The target was U6 snRNA phosphodiesterase from Polyneoptera, possibly a single domain of it. The site occupied by the starting 94-residue minibinder combined a loop bearing phenylalanine and proline with a helical surface where hydrophobic side chains lay among charged ones.

Target sequence: MAVPSKSALSLLKDYDGSESSEEEVTETSSSRKRSASKQWLPSNHKKSNISGVERLPLPSLLKLSQDSQNPLTNDPELHDGRIRSFPHERGNWATYIYIPYKMTPSVEAFMDVVVSRLTNFNLKPVSDFHISLTKTVILRHHWIDLFVKSVQERTKTIPRFQISFGSVKIYCNETRTRTFVGLEISEGLEELKRSINVLDKCLAEFNLPPYYQDPSFHLSIGWVVGDAEEQMTTVLPQLDISFKQFIFANAAQWAFPVTQFLCKTGNKFFAFQLVS

Starting binder: DDDDDEEEEIKEFIEERRQDVKVFRRFLKRFKSSKNSSDGNSSEDGSALKKFFKKILKDIKFAYEYFSDSDDGDNDFFIFELEELLIELLRAAR

Predicted structure:
């Protein structure tokens, strides 16, 4: 299937018809019915937050280009005889996509049972409950918009679905430096697998690793340092008995609808709504 | 050698830009396939791809000019690698 080689330039030209590289006129007061101060605050993207409030944050980052400089000059003062103080920005953004989970009273009460039965292991709590749909990957800053757009386009046709927890499990991370206790999902697995296939395509566009090859979906509820998988597994029969009792008594609280996926990249969050 | 760290950073930069060009080509191929499925409403995809193209073109071109302005012949390898990336990017975008 041959495609003309200048398609991208045509696309850029088609969208670039009215772009002016010199911001000639920035004054098109479109009549936003809204008077509330939507304040263009966002409007003057040429920014210069004149004063106001700011205190500048501690710049714990980046050496990036103090940019505005003209580093094209080959100034020997840079670095003693090696003239290349080459600017290099490192925008590495830890990123993962997940399903957020909101605790129900029955699941919370079961977690208390788990903590009680694992009291000898110094179990540490999990601070935010979620079901991971990707590994944590590193995005470069300038990839973020393209990645988020790809995820949005590929996930917007995924129907909402329901999942249920079906068992308690003990597992280690890949480096065996943490051992987790969690709830394993038993209903909704096909929908989760399809979702991972969609997300893996987005990751592959950036040469990022796919989800685990033999996927297991779970909600972590606590963990310990080190490899305690064998020892903690000896408690599973007792945890299984309690788990079945809780599900028998409150089955509806052990299922929930998946209506959206969330993406965290660095300190930014994006939400992707599934189809009603 | 006292320049090893800086030389390694330059090599990392070039490799990152090489990955950027690969990403651009993949999205361009996907965008062309989307047009062939008679979905004429791809303007938002094109806008994000255009921004991405402009950013990586700017970065590669800046580095190429930075090393080309140097009298240091040790930069010839970096100049050749960056020139190849520029050519690959511009030809893909045609």
């Amino acid at each position: 299937m041959a495609v003309p080689s200048k398609s991208a330039l045509s696309l850029l030209k088609d969208y670039d018809g009215s772009e002016s590289s010199e911001e000639e006129v920035t004054e098109t007061s479109s009549s936003r019915k809204r008077s509330a101060s939507k304040q263009w605050l966002p409007s003057n993207h040429k920014k210069s937050n004149i004063s106001g409030v700011e205190r500048l944050p501690l710049p714990s980052l980046l050496k990036l280009s103090q940019d505005s400089q003209n580093p094209l000059t080959n100034d020997p003062e840079l670095h003693d005889g090696r003239i290349r103080s080459f600017p290099h920005e490192r925008g590495n953004w830890a990123t993962y996509i997940y399903i957020p989970y909101k605790m129900t009273p029955s699941v919370e009460a079961f977690m208390d049972v788990v903590v009680s039965r694992l009291t000898n292991f110094n179990l540490k709590p999990v601070s935010d409950f979620h079901i991971s749909l990707t590994k944590t990957v590193i995005l470069r800053h300038h990839w973020i918009d393209l990645f988020v757009k790809s995820v949005q386009e590929r996930t917007k046709t995924i129907p909402r679905f329901q999942i249920s927890f079906g068992s308690v499990k003990i597992y280690c991370n890949e480096t065996r430096t943490r051992t987790f206790v969690g709830l394993e999902i038993s209903e909704g697995l096909e929908e989760l697998k399809r979702s991972i296939n969609v997300l893996d395509k987005c990751l592959a566009e950036f040469n990022l690793p796919p989800y685990y090859q033999d996927p297991s979906f779970h909600l972590s509820i606590g963990w310990v340092v080190g490899d305690a998988e064998e020892q903690m597994t000896t408690v599973l029969p007792q945890l299984d008995i309690s788990f079945k009792q809780f599900i028998f008594a409150n089955a509806a609280q052990w299922a929930f609808p998946v209506t959206q996926f969330l993406c965290k990249t660095g300190n930014k969050f994006f939400a992707f709504q599934l189809v009603s | 050698d006292d320049d090893d760290d800086e030389e390694e950073e330059i090599k990392e930069f070039i490799e990152e830009r090489r990955q950027d060009v690969k990403v651009f080509r993949r999205f361009l191929k996907r965008f062309k396939s989307s047009k062939n499925s008679s979905d004429g409403n791809s303007s938002e995809d094109g806008s994000a791809l255009k921004k991405f193209f402009k950013k990586i073109l700017k970065d590669i071109k800046f580095a190429y000019e930075y090393f080309s302005d140097s009298d240091d012949g040790d930069n010839d390898f970096f100049i050749f690698e960056l020139e190849e990336l520029l050519i690959e990017l511009l030809r893909a975008a045609r």

All structures and binding outcomes here were computed, and none was measured. Each variant was made from the template, meaning the best design up to that point.

## Variant 1: Val23Ile, Ser47Arg

Binder Val23, in helix 1, rested against target Phe206, while Ser47, in helix 2, had no stable partner. The pair was predicted to benefit binding and entered the template. The binder shifted, and Ile23 reached target Trp143 as well as Phe206, while Arg47 stayed free. The extra carbon may have filled this aromatic patch better, though neither substitution was tested alone.

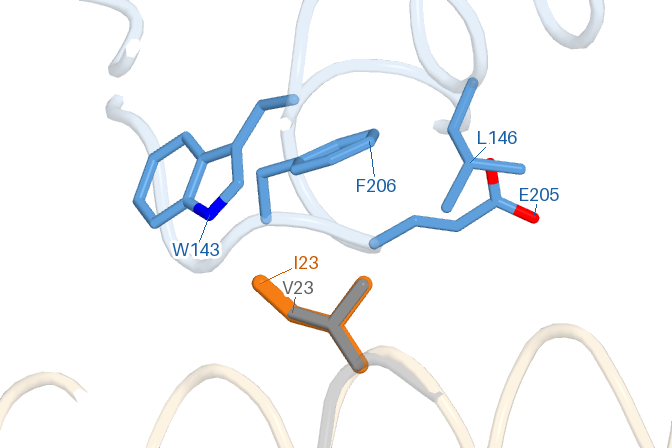
Val23Ile near target Trp143 and Phe206, with the old side chain gray, the new one orange and target residues blue. Only one of the repeated predictions is pictured each time, with dashes for its possible hydrogen bonds; the text goes by what most predictions agree on, which may be fewer bonds.

## Variant 2: Glu6Ala, Leu49Lys, Phe67Leu

Binder Glu6 was unengaged, Leu49 grazed target Leu146, and Phe67 lay against target Phe86. Predicted affinity decreased relative to the template. Leu67 kept its partner, but Ala6 and Lys49 had none. Placing a charge near the target leucine may have contributed.

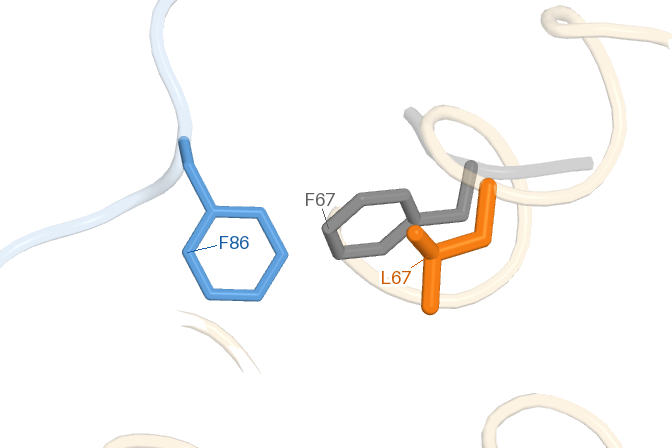
Phe67Leu beside target Phe86.

## Variant 3: Lys22Gln, Ala48Ile

Binder Lys22 made no lasting contact, and Ala48 only brushed target Leu146 and Lys149. The variant was modelled as an improved binder and became the template. Gln22 hydrogen-bonded to target Asn207, while Ile48 nestled among target Ile50, Asp145, Leu146 and Lys149. The new bond, the larger hydrophobic surface or both could explain the gain.

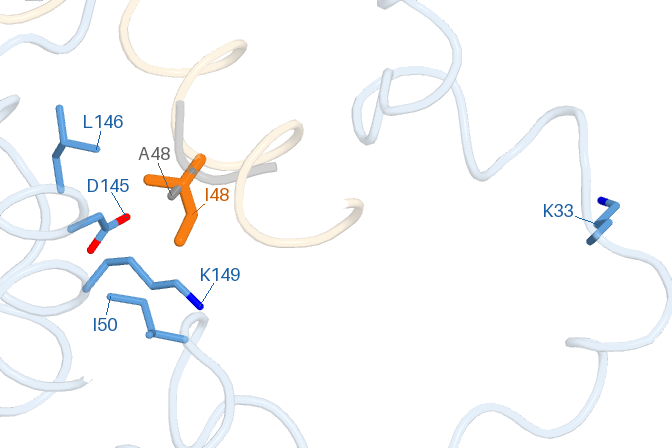
Ala48Ile among target Ile50, Asp145, Leu146 and Lys149.

## Variant 4: Lys50Gln, Tyr64Leu

In binder helix 2, Lys50 was free and Tyr64 touched target Leu9. These substitutions did not move predicted binding and were dropped. Leu64 merely skimmed target Ala8 and Leu12, but contacts gained elsewhere perhaps compensated.

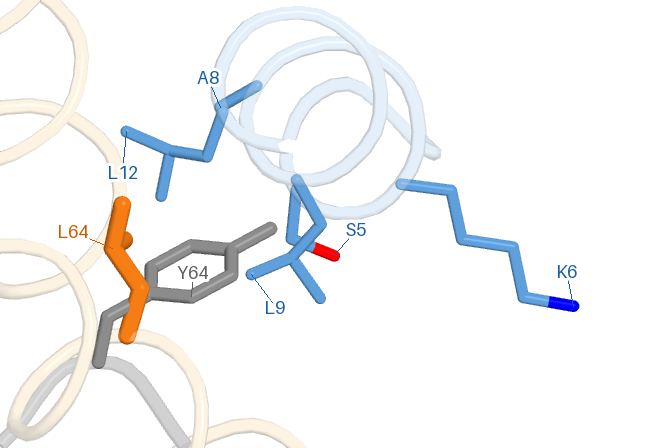
Tyr64Leu near target Ala8, Leu9 and Leu12.

## Variant 5: Phe27Ser, Tyr64Phe

Binder Phe27 sat among target Leu146, Ser150, Glu205 and Phe206, and Tyr64 met target Leu9. The pair was computed to be detrimental to binding. Ser27 retained only target Leu146, whereas Phe64 kept its partner and added target Lys13. Serine probably left empty the space the ring had filled.

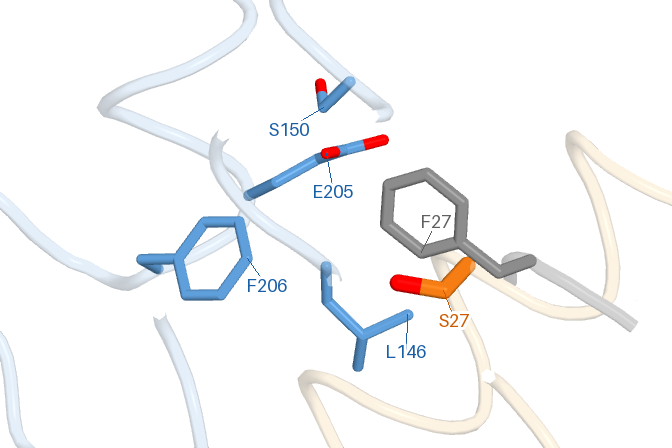
Phe27Ser among target Leu146, Ser150, Glu205 and Phe206.

## Variant 6: Phe13His, Arg47Gly, Phe53Met

Binder Phe13 and Phe53 leaned on target Phe86 and Tyr15, respectively, and Arg47 by now hydrogen-bonded to the backbone of target Asn49. Predicted affinity fell sharply. His13 and Met53 kept those partners, but Gly47 lost the bond. A more polar ring at 13 and a helix-loosening glycine were both plausible causes.

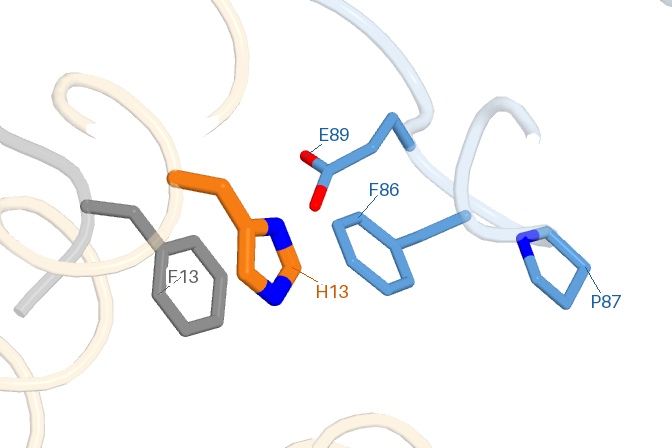
Phe13His near target Phe86 and Pro87.

## Variant 7: Arg26Lys, Asp69Val

Binder Arg26 lay along target Glu205, hydrogen-bonding to its backbone and to target Asn207; Asp69 had no partner. In the model, this variant was a compromised binder. Lys26 preserved only the backbone bond, and Val69 added no contact. Lysine presumably could not bridge two partners as arginine's broad guanidinium group had.

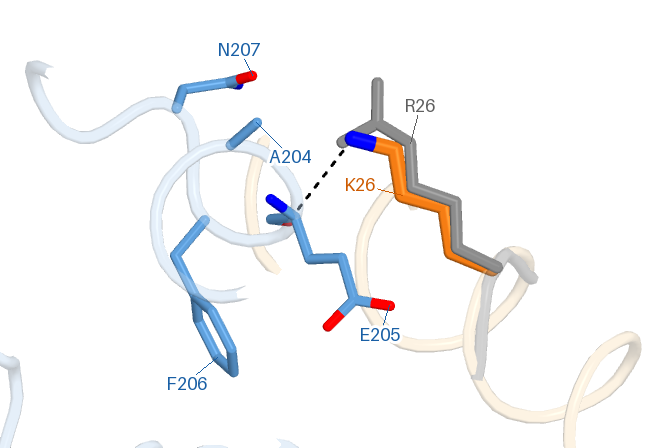
Arg26Lys beside target Glu205 and Asn207.

## Variant 8: Lys58Ser, Phe67Asn, Leu86Ile

Binder Lys58 was free, Phe67 contacted target Phe86, and Leu86, in helix 3, touched target Leu12. The substitutions left expected binding about the same, so the template stood. Ile86 disengaged, while Asn67 hydrogen-bonded to the backbone of target Ser85, possibly offsetting the lost packing.

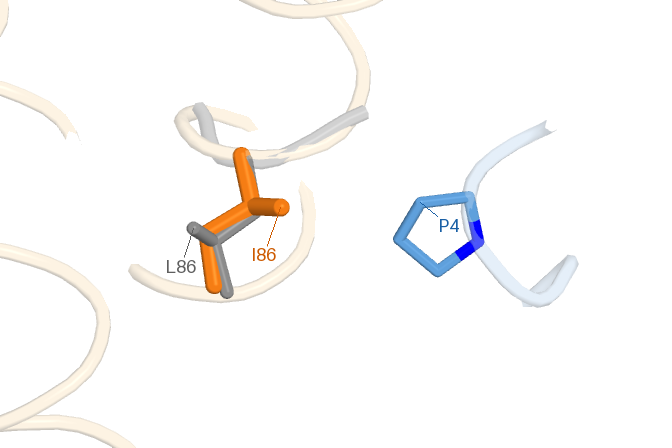
Leu86Ile with target Pro4.

## Variant 9: Ile60Leu, Leu90Ile

Binder Ile60 lay outside the interface, while Leu90 met target Leu11, Leu12 and Tyr15. The pair was predicted to be neutral for binding and was not kept. Neither new residue held a contact, suggesting that this packing near the target's N-terminus mattered little.

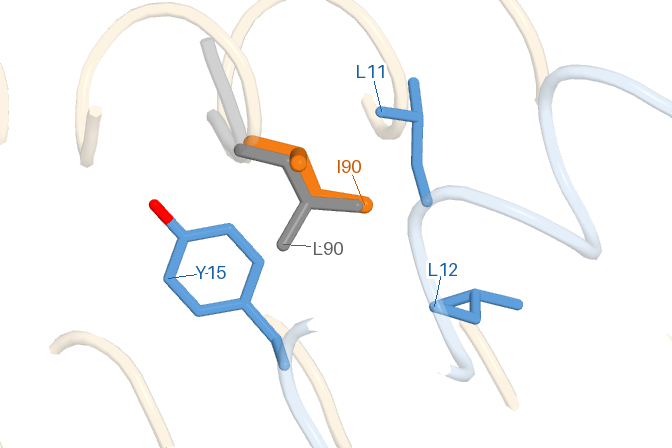
Leu90Ile with target Leu11, Leu12 and Tyr15.

## Variant 10: Glu16Gln, Asp20Tyr

In binder helix 1, Glu16 formed a salt bridge with target Arg140, and Asp20 hydrogen-bonded to target His142 and Trp143. Computed affinity dropped steeply. Both replacements still touched those partners, but the salt bridge and hydrogen bonds were gone. Packing apparently could not replace the chemistry of one or both carboxylates.

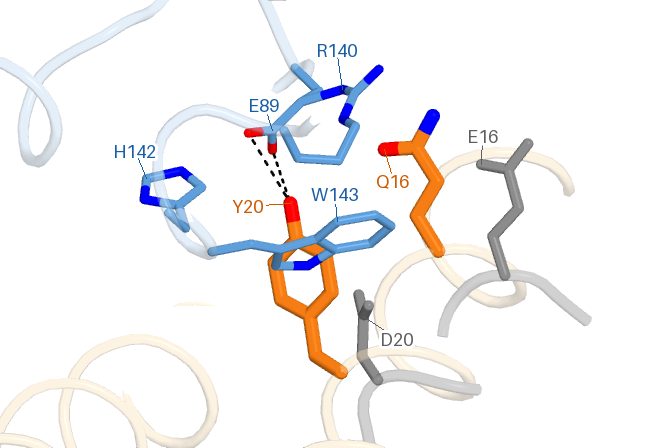
Glu16Gln and Asp20Tyr near target Arg140, His142 and Trp143.

## Variant 11: Leu57Gln, Tyr64Phe

Binder Leu57 rested on target Tyr15, and Tyr64 on target Leu9. The variant was modelled as equivalent to the template and set aside. Gln57 made only glancing contacts, and Phe64 kept its partner. Tolerance of Tyr64Phe here pointed further to Phe27Ser as the problem in variant 5.

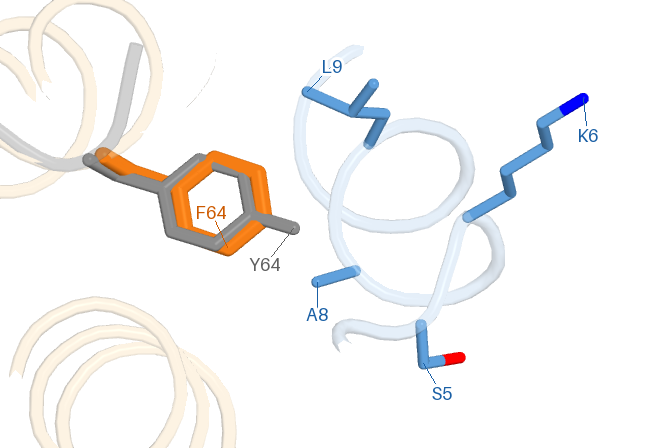
Tyr64Phe near target Ala8 and Leu9.

## Variant 12: Arg17Ser, Leu90Met

Binder Arg17 grazed target His142, and Leu90 contacted target Leu11, Leu12 and Tyr15. The pair made little difference to predicted binding and was not adopted. Ser17 had no partner and Met90 lost target Leu11, so both lost contacts seemed dispensable.

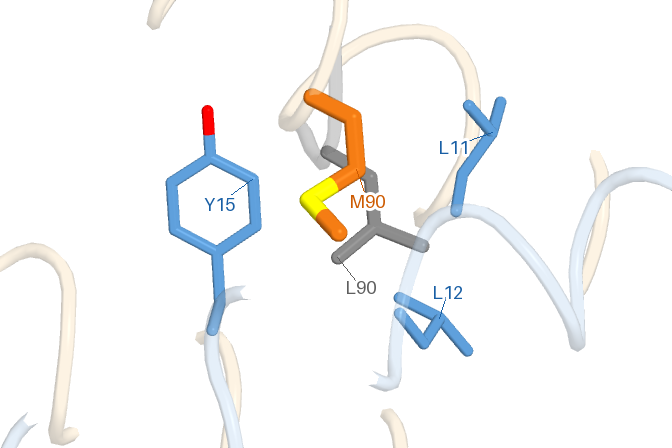
Leu90Met with target Leu11, Leu12 and Tyr15.

## Variant 13: Glu6Asn, Asp45Leu, Phe78Tyr

Binder Asp45 formed a salt bridge with target Lys149 but also sat near the like charge of target Glu153; Glu6 and Phe78 were unengaged. The trio was predicted to benefit binding and was carried forward. Leu45 and neighbouring Glu44 settled against target Lys149, Asn6 brushed target Arg84 and Phe86, and Tyr78 remained free. Less repulsion and more packing may have outweighed the lost salt bridge, although no substitution was isolated.

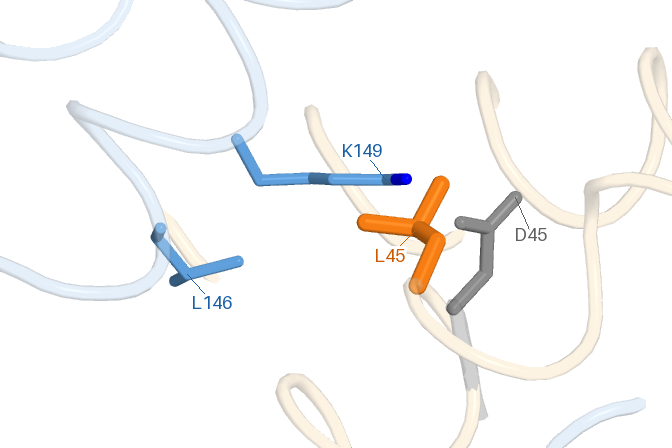
Asp45Leu beside target Leu146 and Lys149.

## Variant 14: Asp20Thr, Lys61Tyr, Leu86Trp

Binder Asp20 still bonded to target His142 and Trp143, while Lys61 and Leu86 had no partners in this template. Predicted affinity decreased greatly. Thr20 held only the bond to target Trp143, while Tyr61 and Trp86 reached target Leu9 and Leu11, respectively. As in variant 10, losing the aspartate was a likely cause.

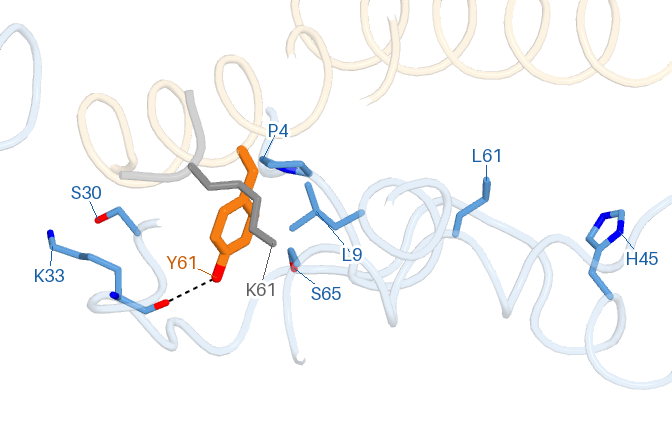
Lys61Tyr with target residues including Pro4 and Leu9.

## Variant 15: Asp1Ser, Phe13Ile

Binder Asp1 was free at the chain's start, and Phe13 lay against target Phe86 and His88. The variant was modelled as a severely compromised binder. Ser1 stayed free, Ile13 touched only target Phe86, and binder Glu12 lost its salt bridge to target Arg90. Together with variant 6, this suggested that position 13 needed a flat, nonpolar ring.

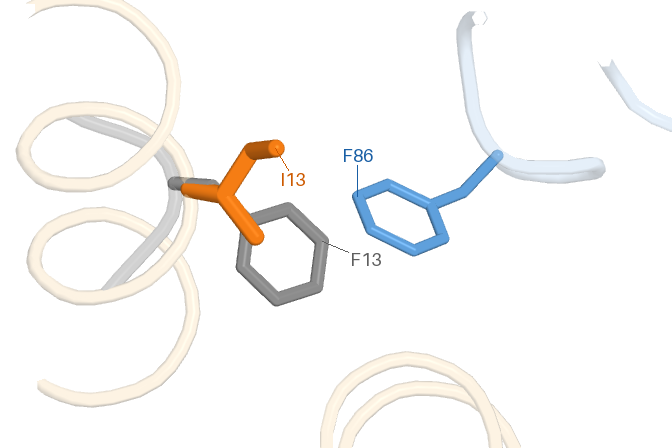
Phe13Ile beside target Phe86.

## What the predictions favored

Variant 13 was the best overall, with far better predicted binding than the start. It carried Glu6Asn, Lys22Gln, Val23Ile, Asp45Leu, Ser47Arg, Ala48Ile and Phe78Tyr.

Final binder: DDDDDNEEEIKEFIEERRQDVQIFRRFLKRFKSSKNSSDGNSSELGRILKKFFKKILKDIKFAYEYFSDSDDGDNDFYIFELEELLIELLRAAR

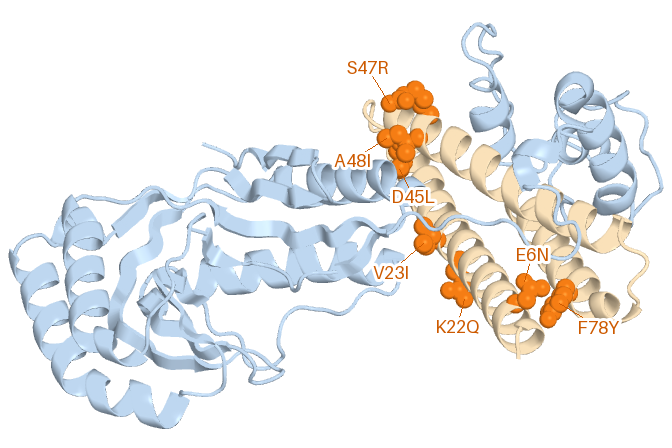
The final complex, with the target pale blue, the binder pale orange and side chains differing from the start as orange spheres.

The predictions favored an interface anchored by binder helix 1: phenylalanine at 13 for target Phe86 and His88, phenylalanine at 27 for target Leu146 and Phe206, aspartate at 20 for target His142 and Trp143, and arginine at 26 for target Glu205 and Asn207. Glutamate at 16, glutamine at 22 and isoleucine at 23 appeared to complement these, as did large aliphatic side chains at 45 and 48 in helix 2, near target Lys149.

Because substitutions came in groups, these assignments remained inferences. The modelled outcomes argued against replacing either anchoring ring, removing the carboxylate at 20, trading arginine for lysine at 26 or, less certainly, charging position 49. Contacts with the target's N-terminal segment came and went with little apparent reward.